Scientist: The target is a YhcH/YjgK/YiaL family protein from Desulfovibrionaceae: MIIDILKNASDYVALNPHFAKAFAFLNREDLADLEVGRHDVDGQNVYAVVAKGHGRKAEEALIETHDHYIDIQFVLRGTDSIGWKARHDLGPTIQASDPRSDVDFYEDPPTHWTDITPGMLGIYFPEDGHMPMISEGELHKVIVKVAMK

The starting binder is a nanobody: ELQLVESGGGLVQAGGSLTVSCAASGRVFKYQPFGWSRQAPGKERELVAGITASGRTNYADSVKGRFTISRDNAKNTLYLQMNSLKPEDTAMYYCAAHLEYGLFARSLAFYDYWGQGTQVTVSG

The predicted pose of the binder on its target:
């Protein structure tokens, strides 16, 4: 897990061959004007999801993990309190994986919490169990999905 | 694996009421947002109603005040109560789910799965 500001994102480009394109997308001057939904960035290597809406309560959420994609969680407006627990310490998945998506869910409570505020990002790797979108207010955020290879 | 099965469609007179329902499988239902979309002949699919895991709702302007989306987490069932029906409401109605983000029910672009649909026909 990495927590930093977007202005420092270049320090992490060596960790994945696709991070440079992911961070370039987040630095677009029109980023805040992009439509809600999915945006192609680099084929299957990088795509982004623009989200707007009211956050959820922690008791209404599950920890999630991804096998094939890294999450870059970037906040434009509001505060996203993202829960975390090491995947190594997670119990069994709540149900069998659905092959139509790159996600598994767990009933484990988070052990740590991080507030992601405007201009901040969180990078969550496959070893990072995370519980995003915890907020009492409105959120505007971008999730960049980056292929592991 | 998530399965979505719609039911309760049919023929109804203008000004009448109808409830459609969507049965969902799996153990994550209470954590998911859901929506209802519709597609009339020759038209694009549109999101008519959405509901978050917490029960926050949103509606298309064309149905606001007439349609009510609700959920029963104990039965893994989503409902759309449709009142004051108009001939323009004639469409195939689909329930839809969003697995990965668990959050917002406001855009058709977030829905990953939907059922086969149930036909609603409003006469008169």
């Amino acid at each position: 897990m990495i927590i930093d500001i977007l202005k420092n994102a270049s320090d992490y480009v060596a960790l994945n061959p696709h991070f440079a394109k992911a961070f370039a997308f987040l630095n677009r001057e029109d980023l805040a004007d992009l439509e809600v939904g999915r945006h192609d960035v680099d084929g299957q290597n990088v795509y982004a999801v623009v989200a707007k809406g009211h956050g959820r309560k922690a008791e209404e959420a599950l920890i999630e993990t991804h096998d094939h994609y890294i999450d870059i969680q970037f906040v434009l407006r509001g505060t996203d309190s993202i829960g975390w627990k090491a995947r190594h310490d997670l119990g069994p998945t709540i149900q069998a994986s659905d092959p139509r998506s790159d996600v598994d869910f767990y009933e484990d409570p988070p052990t740590h919490w991080t507030d992601i505020t405007p201009g901040m990002l969180g990078i969550y790797f496959p070893e990072d169990g995370h519980m995003p979108m915890i907020s009492e207010g409105e959120l505007h955020k971008v999730i960049v999905k980056v292929a592991m290879k | 694996e998530l399965q979505l099965v719609e039911s309760g469609g049919g023929l109804v007179q203008a000004g009448g009421s109808l409830t459609v329902s969507c049965a969902a499988s799996g153990r994550v239902f209470k954590y998911q947002p859901f929506g209802w979309s519709r597609q009339a002949p020759g038209k694009e699919r549109e999101l008519v109603a959405g509901i978050t895991a917490s029960g926050r709702t949103n509606y298309a302007d064309s149905v606001k005040g007439r349609f009510t989306i609700s959920r029963d987490n104990a039965k893994n069932t989503l409902y759309l109560q449709m009142n004051s029906l108009k001939p323009e409401d004639t469409a195939m109605y689909y329930c839809a789910a969003h697995l990965e983000y668990g959050l917002f029910a406001r855009s058709l672009a977030f829905y990953d799965y939907w059922g086969q649909g149930t036909q609603v026909t409003v006469s008169g």

Where does it sit?

Colleague: Its CDR3 covers target strand residues including Val49, Ala51 and Lys145, while CDR1 meets target Leu62, Ile94 and Phe105. Numbering is sequential along each chain, not by antibody convention. All structures and binding effects here come from computation, not measurement.

Scientist: Take the nanobody mutations p.Phe110Leu and p.Tyr113Phe. Phe110 touches target Val36, Val49 and Ala51; Tyr113 touches target Arg100. Is this variant a poorer binder?

Colleague: No, it is predicted to bind better and becomes the reference, the design to build on. Leu110 meets target Val36 and Gly37, perhaps fitting more easily, and Phe113 keeps its contact without the hydroxyl.

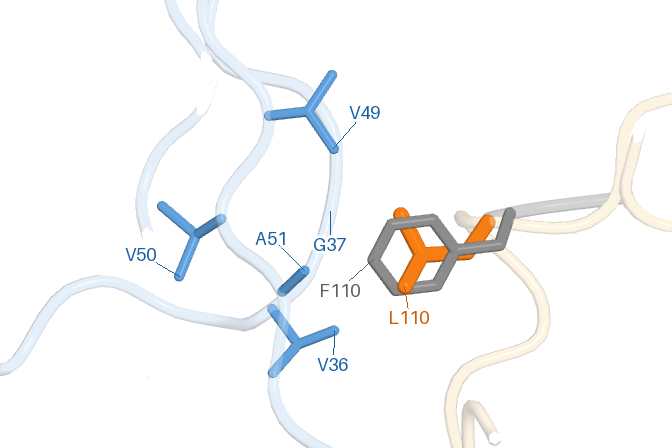
The p.Phe110Leu site, old side chain gray and new orange, with target residues including Val36, Val49 and Ala51 blue. These views use one predicted model apiece and draw its polar contacts as dashes; the text follows the consensus of the predictions, so the two can differ.

Scientist: Binder Glu100 forms a salt bridge with target Lys145; Ala105 grazes target Lys52. Does binding survive p.Glu100Tyr and p.Ala105Asp intact?

Colleague: No, predicted binding weakens. Tyr100 hydrogen-bonds to target Asp102's backbone and Asp105 meets target Val36, apparently too little to replace the salt bridge.

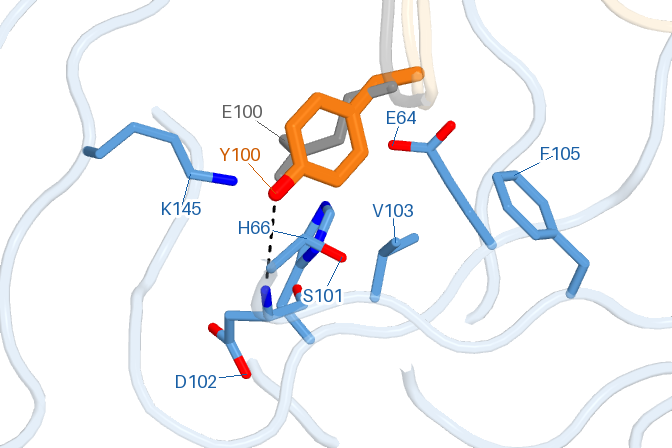
The p.Glu100Tyr site with target Asp102, Val103 and Lys145.

Scientist: Tell me what p.Gly26Asn, p.Val28Gln and p.Phe113Gln do to affinity. Gly26 skims target Gln95, Val28 touches target Ile94 and Gln95, and Phe113 meets target Arg100.

Colleague: They lower it sharply in the model. Gln28 reaches target Phe105, but Gln113 loses steady contact and binder Leu2 loses its backbone hydrogen bonds. Glutamine may be too polar for these spots.

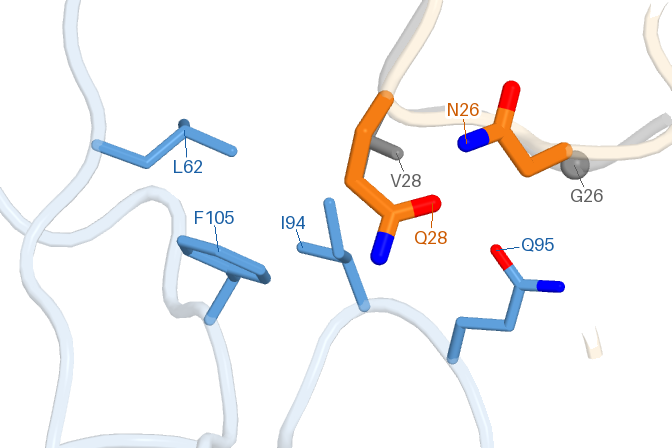
The p.Val28Gln and p.Gly26Asn sites with target Ile94, Gln95 and Phe105.

Scientist: Binder Ser54 brushes target Glu60, and Glu100 pairs with target Lys145. Do p.Ser54Lys and p.Glu100Trp make a poorer binder?

Colleague: Yes, far poorer by prediction. No reliable pose emerges, so contacts cannot explain it.

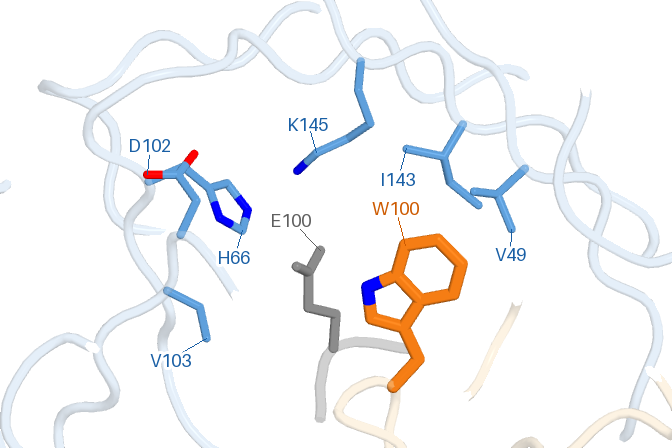
The p.Glu100Trp site with target His66, Val103 and Lys145.

Scientist: Does binding survive p.Val28Tyr, p.Arg56His and p.Phe104His? Val28 rests on target Ile94 and Gln95; binder Arg56 touches target His54, which Phe104 only grazes.

Colleague: It is expected to weaken. Both histidines keep similar contacts, while Tyr28 trades target Gln95 for Leu62 and Phe105. The cause is unclear.

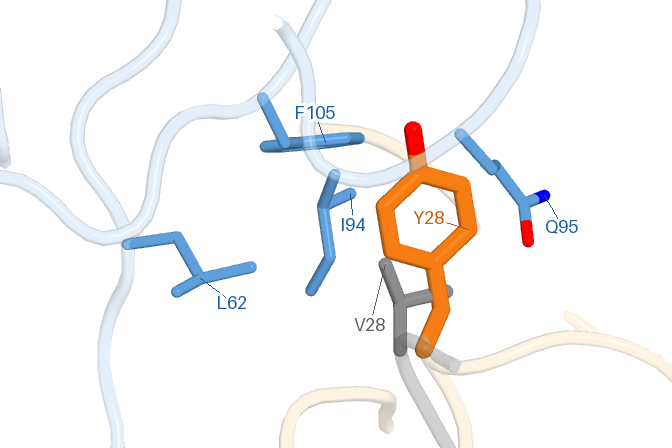
The p.Val28Tyr site with target Leu62, Ile94 and Phe105.

Scientist: Binder Arg27 hydrogen-bonds to target Ile94 and Gln95; Tyr31 covers target Glu60, Ala61 and Leu62; Leu103 meets target Gly53 and Met133. What do p.Arg27Ile, p.Tyr31Arg and p.Leu103Asp do to affinity?

Colleague: Predicted affinity falls steeply. Arg31 bonds to target Ala61's backbone, but position 27 loses its hydrogen bonds and 103 its packing, probably outweighing that gain.

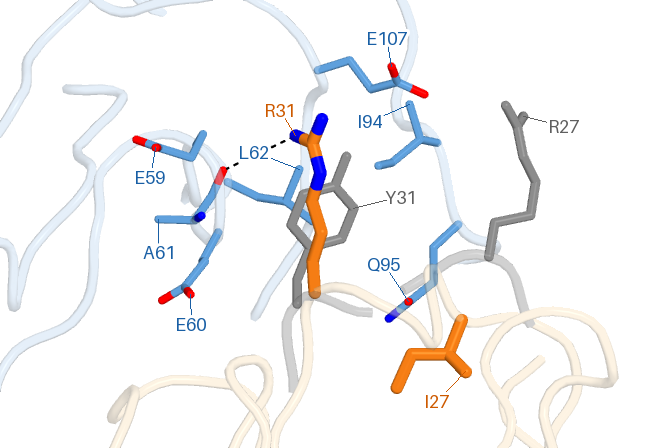
The p.Tyr31Arg and p.Arg27Ile sites with target Ala61, Ile94 and Gln95.

Scientist: Is the p.Val28Leu, p.Tyr31Trp and p.Ser54Lys variant poorer? Val28 meets target Ile94 and Gln95, Tyr31 spans target Glu60 to Leu62, and Ser54 skims target Glu60.

Colleague: Yes, it is modelled as poorer. Leu28 adds target Phe105 and Lys54 reaches target Glu59 and Glu60, while Trp31 retains only target Leu62. New contacts need not mean a better fit.

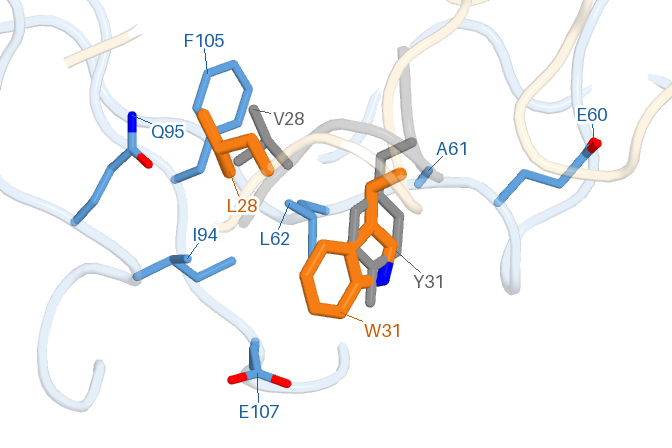
The p.Tyr31Trp and p.Val28Leu sites with target Leu62, Ile94 and Phe105.

Scientist: At that same patch around target Glu60, does binding survive p.Tyr31Thr and p.Ser54Gly intact?

Colleague: No, computed binding weakens greatly. Thr31 loses target Glu60, and Gly54 stays peripheral. Threonine may be too small to replace the ring.

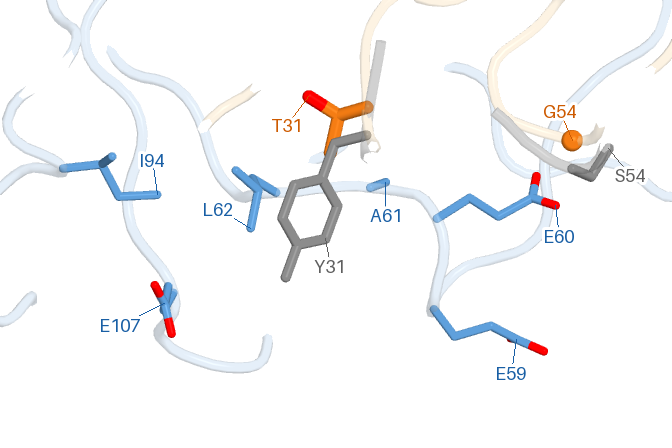
The p.Tyr31Thr and p.Ser54Gly sites with target Glu60, Ala61 and Leu62.

Scientist: Tell me what p.Glu100Tyr, p.Leu103Ser and p.Phe113Asp do to affinity. The old residues contact target Lys145, Met133 and Arg100, respectively.

Colleague: They are predicted to lower it greatly. The binder has no dependable placement; removing a salt bridge and two hydrophobic side chains together may be responsible.

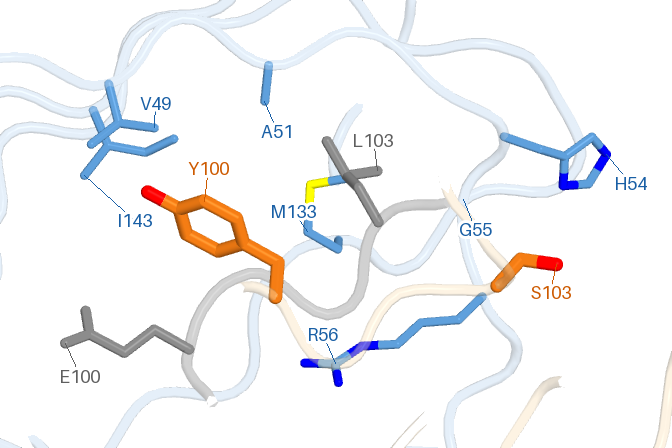
The p.Glu100Tyr and p.Leu103Ser sites with target Val49, His54 and Met133.

Scientist: Binder Arg56 lies against target His54, and Glu100 against target Val103 and Lys145. Do p.Arg56His and p.Glu100Val give a poorer binder?

Colleague: Yes, by prediction. His56 keeps its contact, but Val100 finds no stable partner, again suggesting that the salt bridge matters.

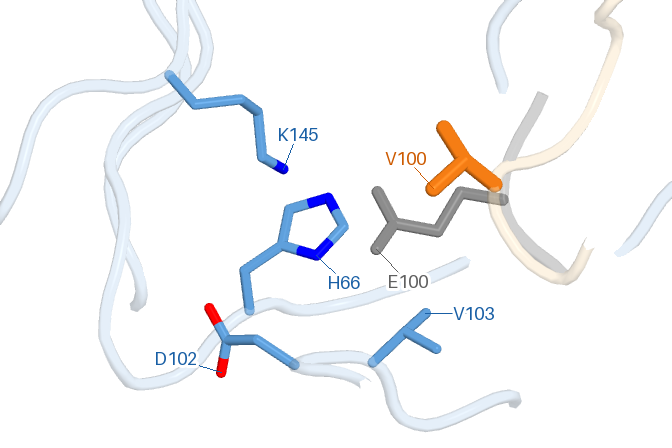
The p.Glu100Val site with target His66, Val103 and Lys145.

Scientist: Does binding survive p.Val28Ile and p.Phe104Asp intact? Val28 touches target Ile94 and Gln95; Phe104 skims target Lys52 to His54.

Colleague: Yes, and predicted binding improves, making this the reference. Ile28 adds target Leu62 and Phe105, Asp104 settles against target Lys52 and Gly53, and binder Arg106 gains a salt bridge to target Glu138. Fuller hydrophobic packing or a better seated CDR3 could explain it.

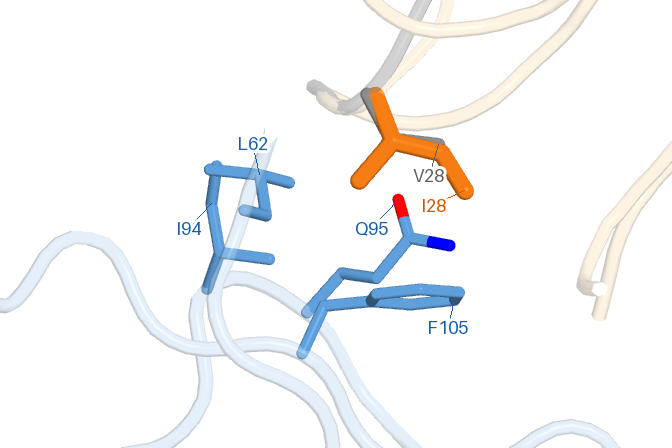
The p.Val28Ile site with target Leu62, Ile94, Gln95 and Phe105.

Scientist: What do p.Ser54Gly, p.Leu103Ile and p.Phe113Trp do to affinity? Ser54 grazes target Glu60, Leu103 now touches target Ala51 to Gly53, Met133 and Leu139, and Phe113 meets target Arg100.

Colleague: They raise predicted affinity, so this step sets the reference. Ile103 contacts target Arg56 and Met133, and Trp113 spans target Asp98 and Arg100. The broader ring may help, though its effect is not isolated.

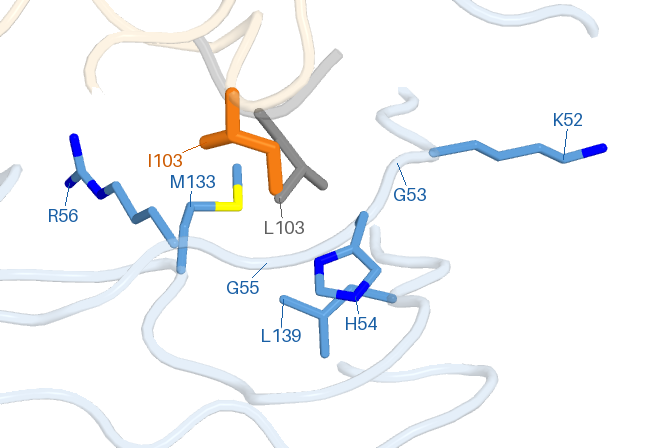
The p.Leu103Ile site with target Gly53, Arg56 and Met133.

Scientist: Is the p.Glu100Phe, p.Ile103Leu and p.Ala109Ser variant poorer? Glu100 pairs with target Lys145, Ile103 meets target Arg56 and Met133, and Ala109 brushes target Val36.

Colleague: Yes, much poorer in the model. Leu103 moves to target Ala51 and Ser109 bonds to target Arg38. Losing the Lys145 pairing may let the binder shift.

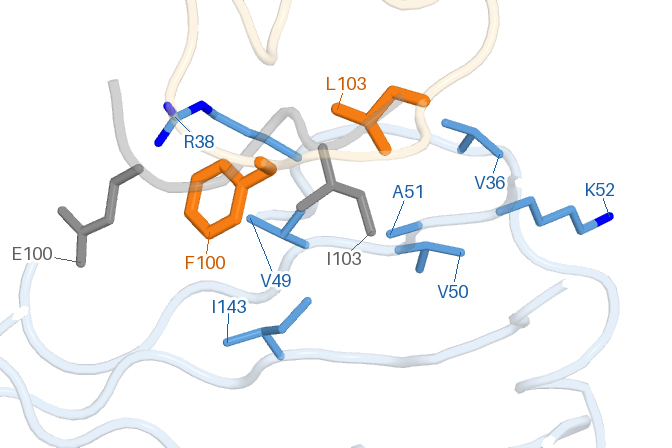
The p.Ile103Leu and p.Glu100Phe sites with target Arg38 and Ala51, the old binder overlaid on the new pose.

Scientist: Binder Ile28 contacts target Leu62, Ile94 and Phe105, Glu100 holds target Lys145, and Tyr101 covers target Val49 and Ile143. Does binding survive p.Ile28Asn, p.Glu100Thr and p.Tyr101Phe intact?

Colleague: No, it is predicted to weaken severely. Asn28 makes little contact, Thr100 none that lasts, and Phe101 relocates to target Leu62 and Phe105. Lost packing and charge pairing probably both contribute.

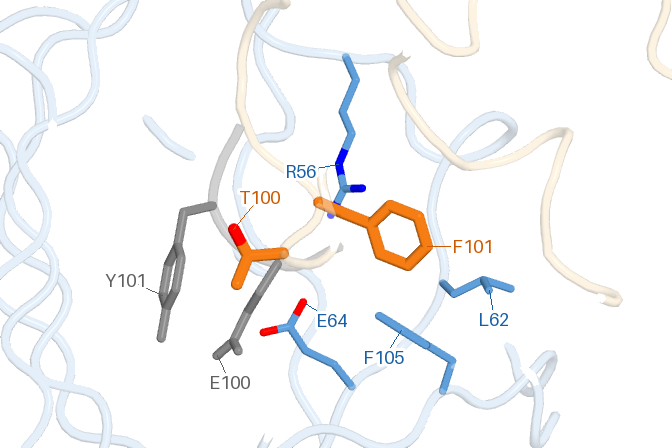
The p.Tyr101Phe and p.Glu100Thr sites with target Leu62 and Phe105, the old binder overlaid on the new pose.

Scientist: Tell me what p.Arg27Phe and p.Tyr101Leu do to affinity. Arg27 bonds to target Ile94 and Gln95; Tyr101 rests on target Val49 and Ile143.

Colleague: They lower computed affinity. Phe27 merely grazes target Gln95, and Leu101 switches to target Met133. The missing hydrogen bonds or strand coverage could be why.

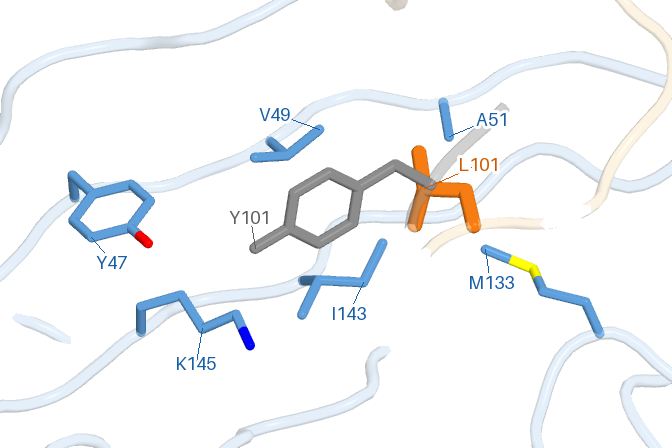
The p.Tyr101Leu site with target Val49, Met133 and Ile143.

Scientist: Do p.Tyr31Arg, p.Arg56Tyr and p.Arg106Tyr make a poorer binder? Tyr31 covers target Glu60 to Leu62, binder Arg56 bonds to target His54 and Gly55, and Arg106 pairs with target Glu138.

Colleague: Yes, far poorer by prediction. Arg31 bonds to the target backbone, but Tyr56 only packs and Tyr106 disengages. The tyrosines apparently cannot replace the arginines' polar links.

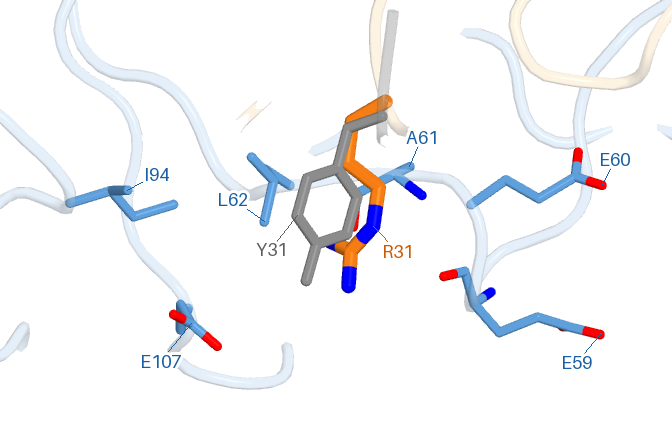
The p.Tyr31Arg site with target Glu59, Glu60, Ala61 and Leu62.

Scientist: Does binding survive p.Tyr31Val, p.Ser107Thr and p.Ala109Asp intact? Tyr31 covers that same patch, while Ser107 and Ala109 skim target Val36.

Colleague: No, modelled binding weakens. Val31 keeps its partners, Thr107 meets target Val36 and Asp109 bonds to target Arg38. Binder Asp104, however, loses target Gly53 and His54, perhaps because CDR3 is pulled aside.

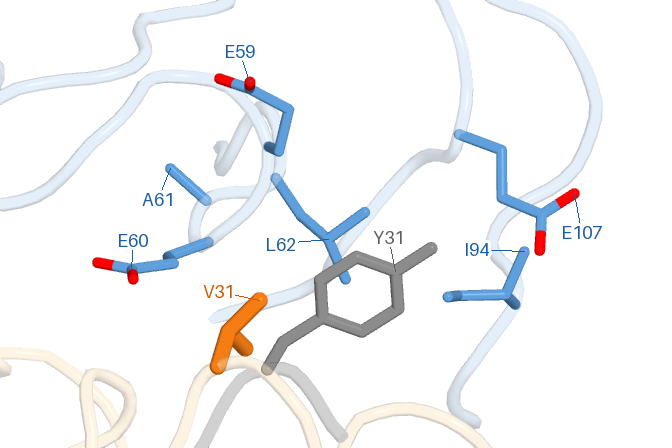
The p.Tyr31Val site with target Glu60, Ala61 and Leu62.

Scientist: With Tyr31 on target Glu60 to Leu62, and Ile103 on target Arg56 and Met133, what do p.Tyr31Trp and p.Ile103Ser do to affinity?

Colleague: They leave predicted affinity about unchanged, so the reference stays. Trp31 adds target Ile94 and Glu107, and Ser103 bonds to target His54's backbone, possibly offsetting its lost bulk.

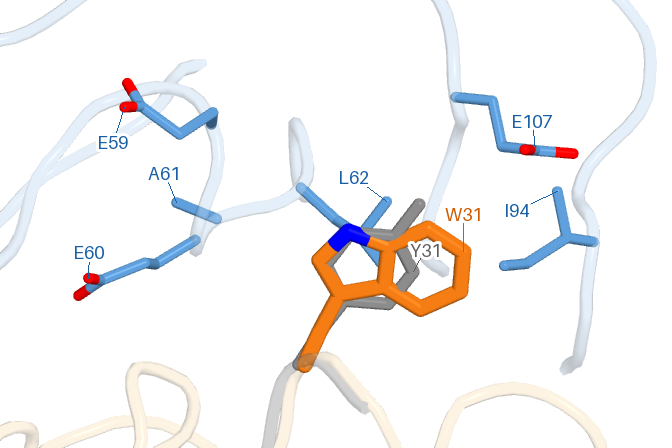
The p.Tyr31Trp site with target Leu62, Ile94 and Glu107.

Scientist: Which design is best overall?

Colleague: The one carrying p.Val28Ile, p.Ser54Gly, p.Leu103Ile, p.Phe104Asp, p.Phe110Leu and p.Tyr113Trp. Its interface is confidently modelled, and it is predicted to bind far better than the start: ELQLVESGGGLVQAGGSLTVSCAASGRIFKYQPFGWSRQAPGKERELVAGITAGGRTNYADSVKGRFTISRDNAKNTLYLQMNSLKPEDTAMYYCAAHLEYGIDARSLALYDWWGQGTQVTVSG

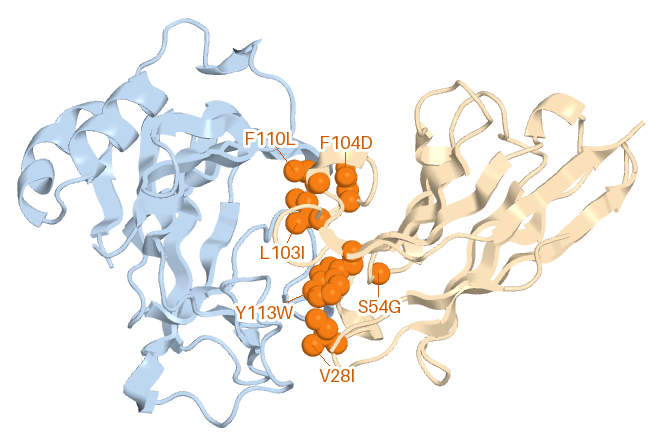
The final complex, target pale blue and binder pale orange, with side chains that differ from the start as orange spheres.

Scientist: What does this target want from a binder?

Colleague: Every step combines mutations, so individual preferences are inferences. In CDR1, the predictions favor Arg27 bonding to the target backbone, isoleucine at 28 against target Leu62, Ile94 and Phe105, and an aromatic ring at 31. In CDR2, they favor Arg56 beside target His54.

In CDR3, they favor Glu100 paired with target Lys145, despite nearby target acids, and Arg106 paired with target Glu138. Packing comes from Tyr101 on target Val49 and Ile143, Ile103 on target Met133, Asp104 on target Gly53 and His54, Leu110 on target Val36, and a large ring at 113 on target Arg100.

They argue against replacing Glu100, putting polar residues at 28, or removing the rings at 31 and 113. New contacts around target Arg38 do not appear to repay the loss of established ones.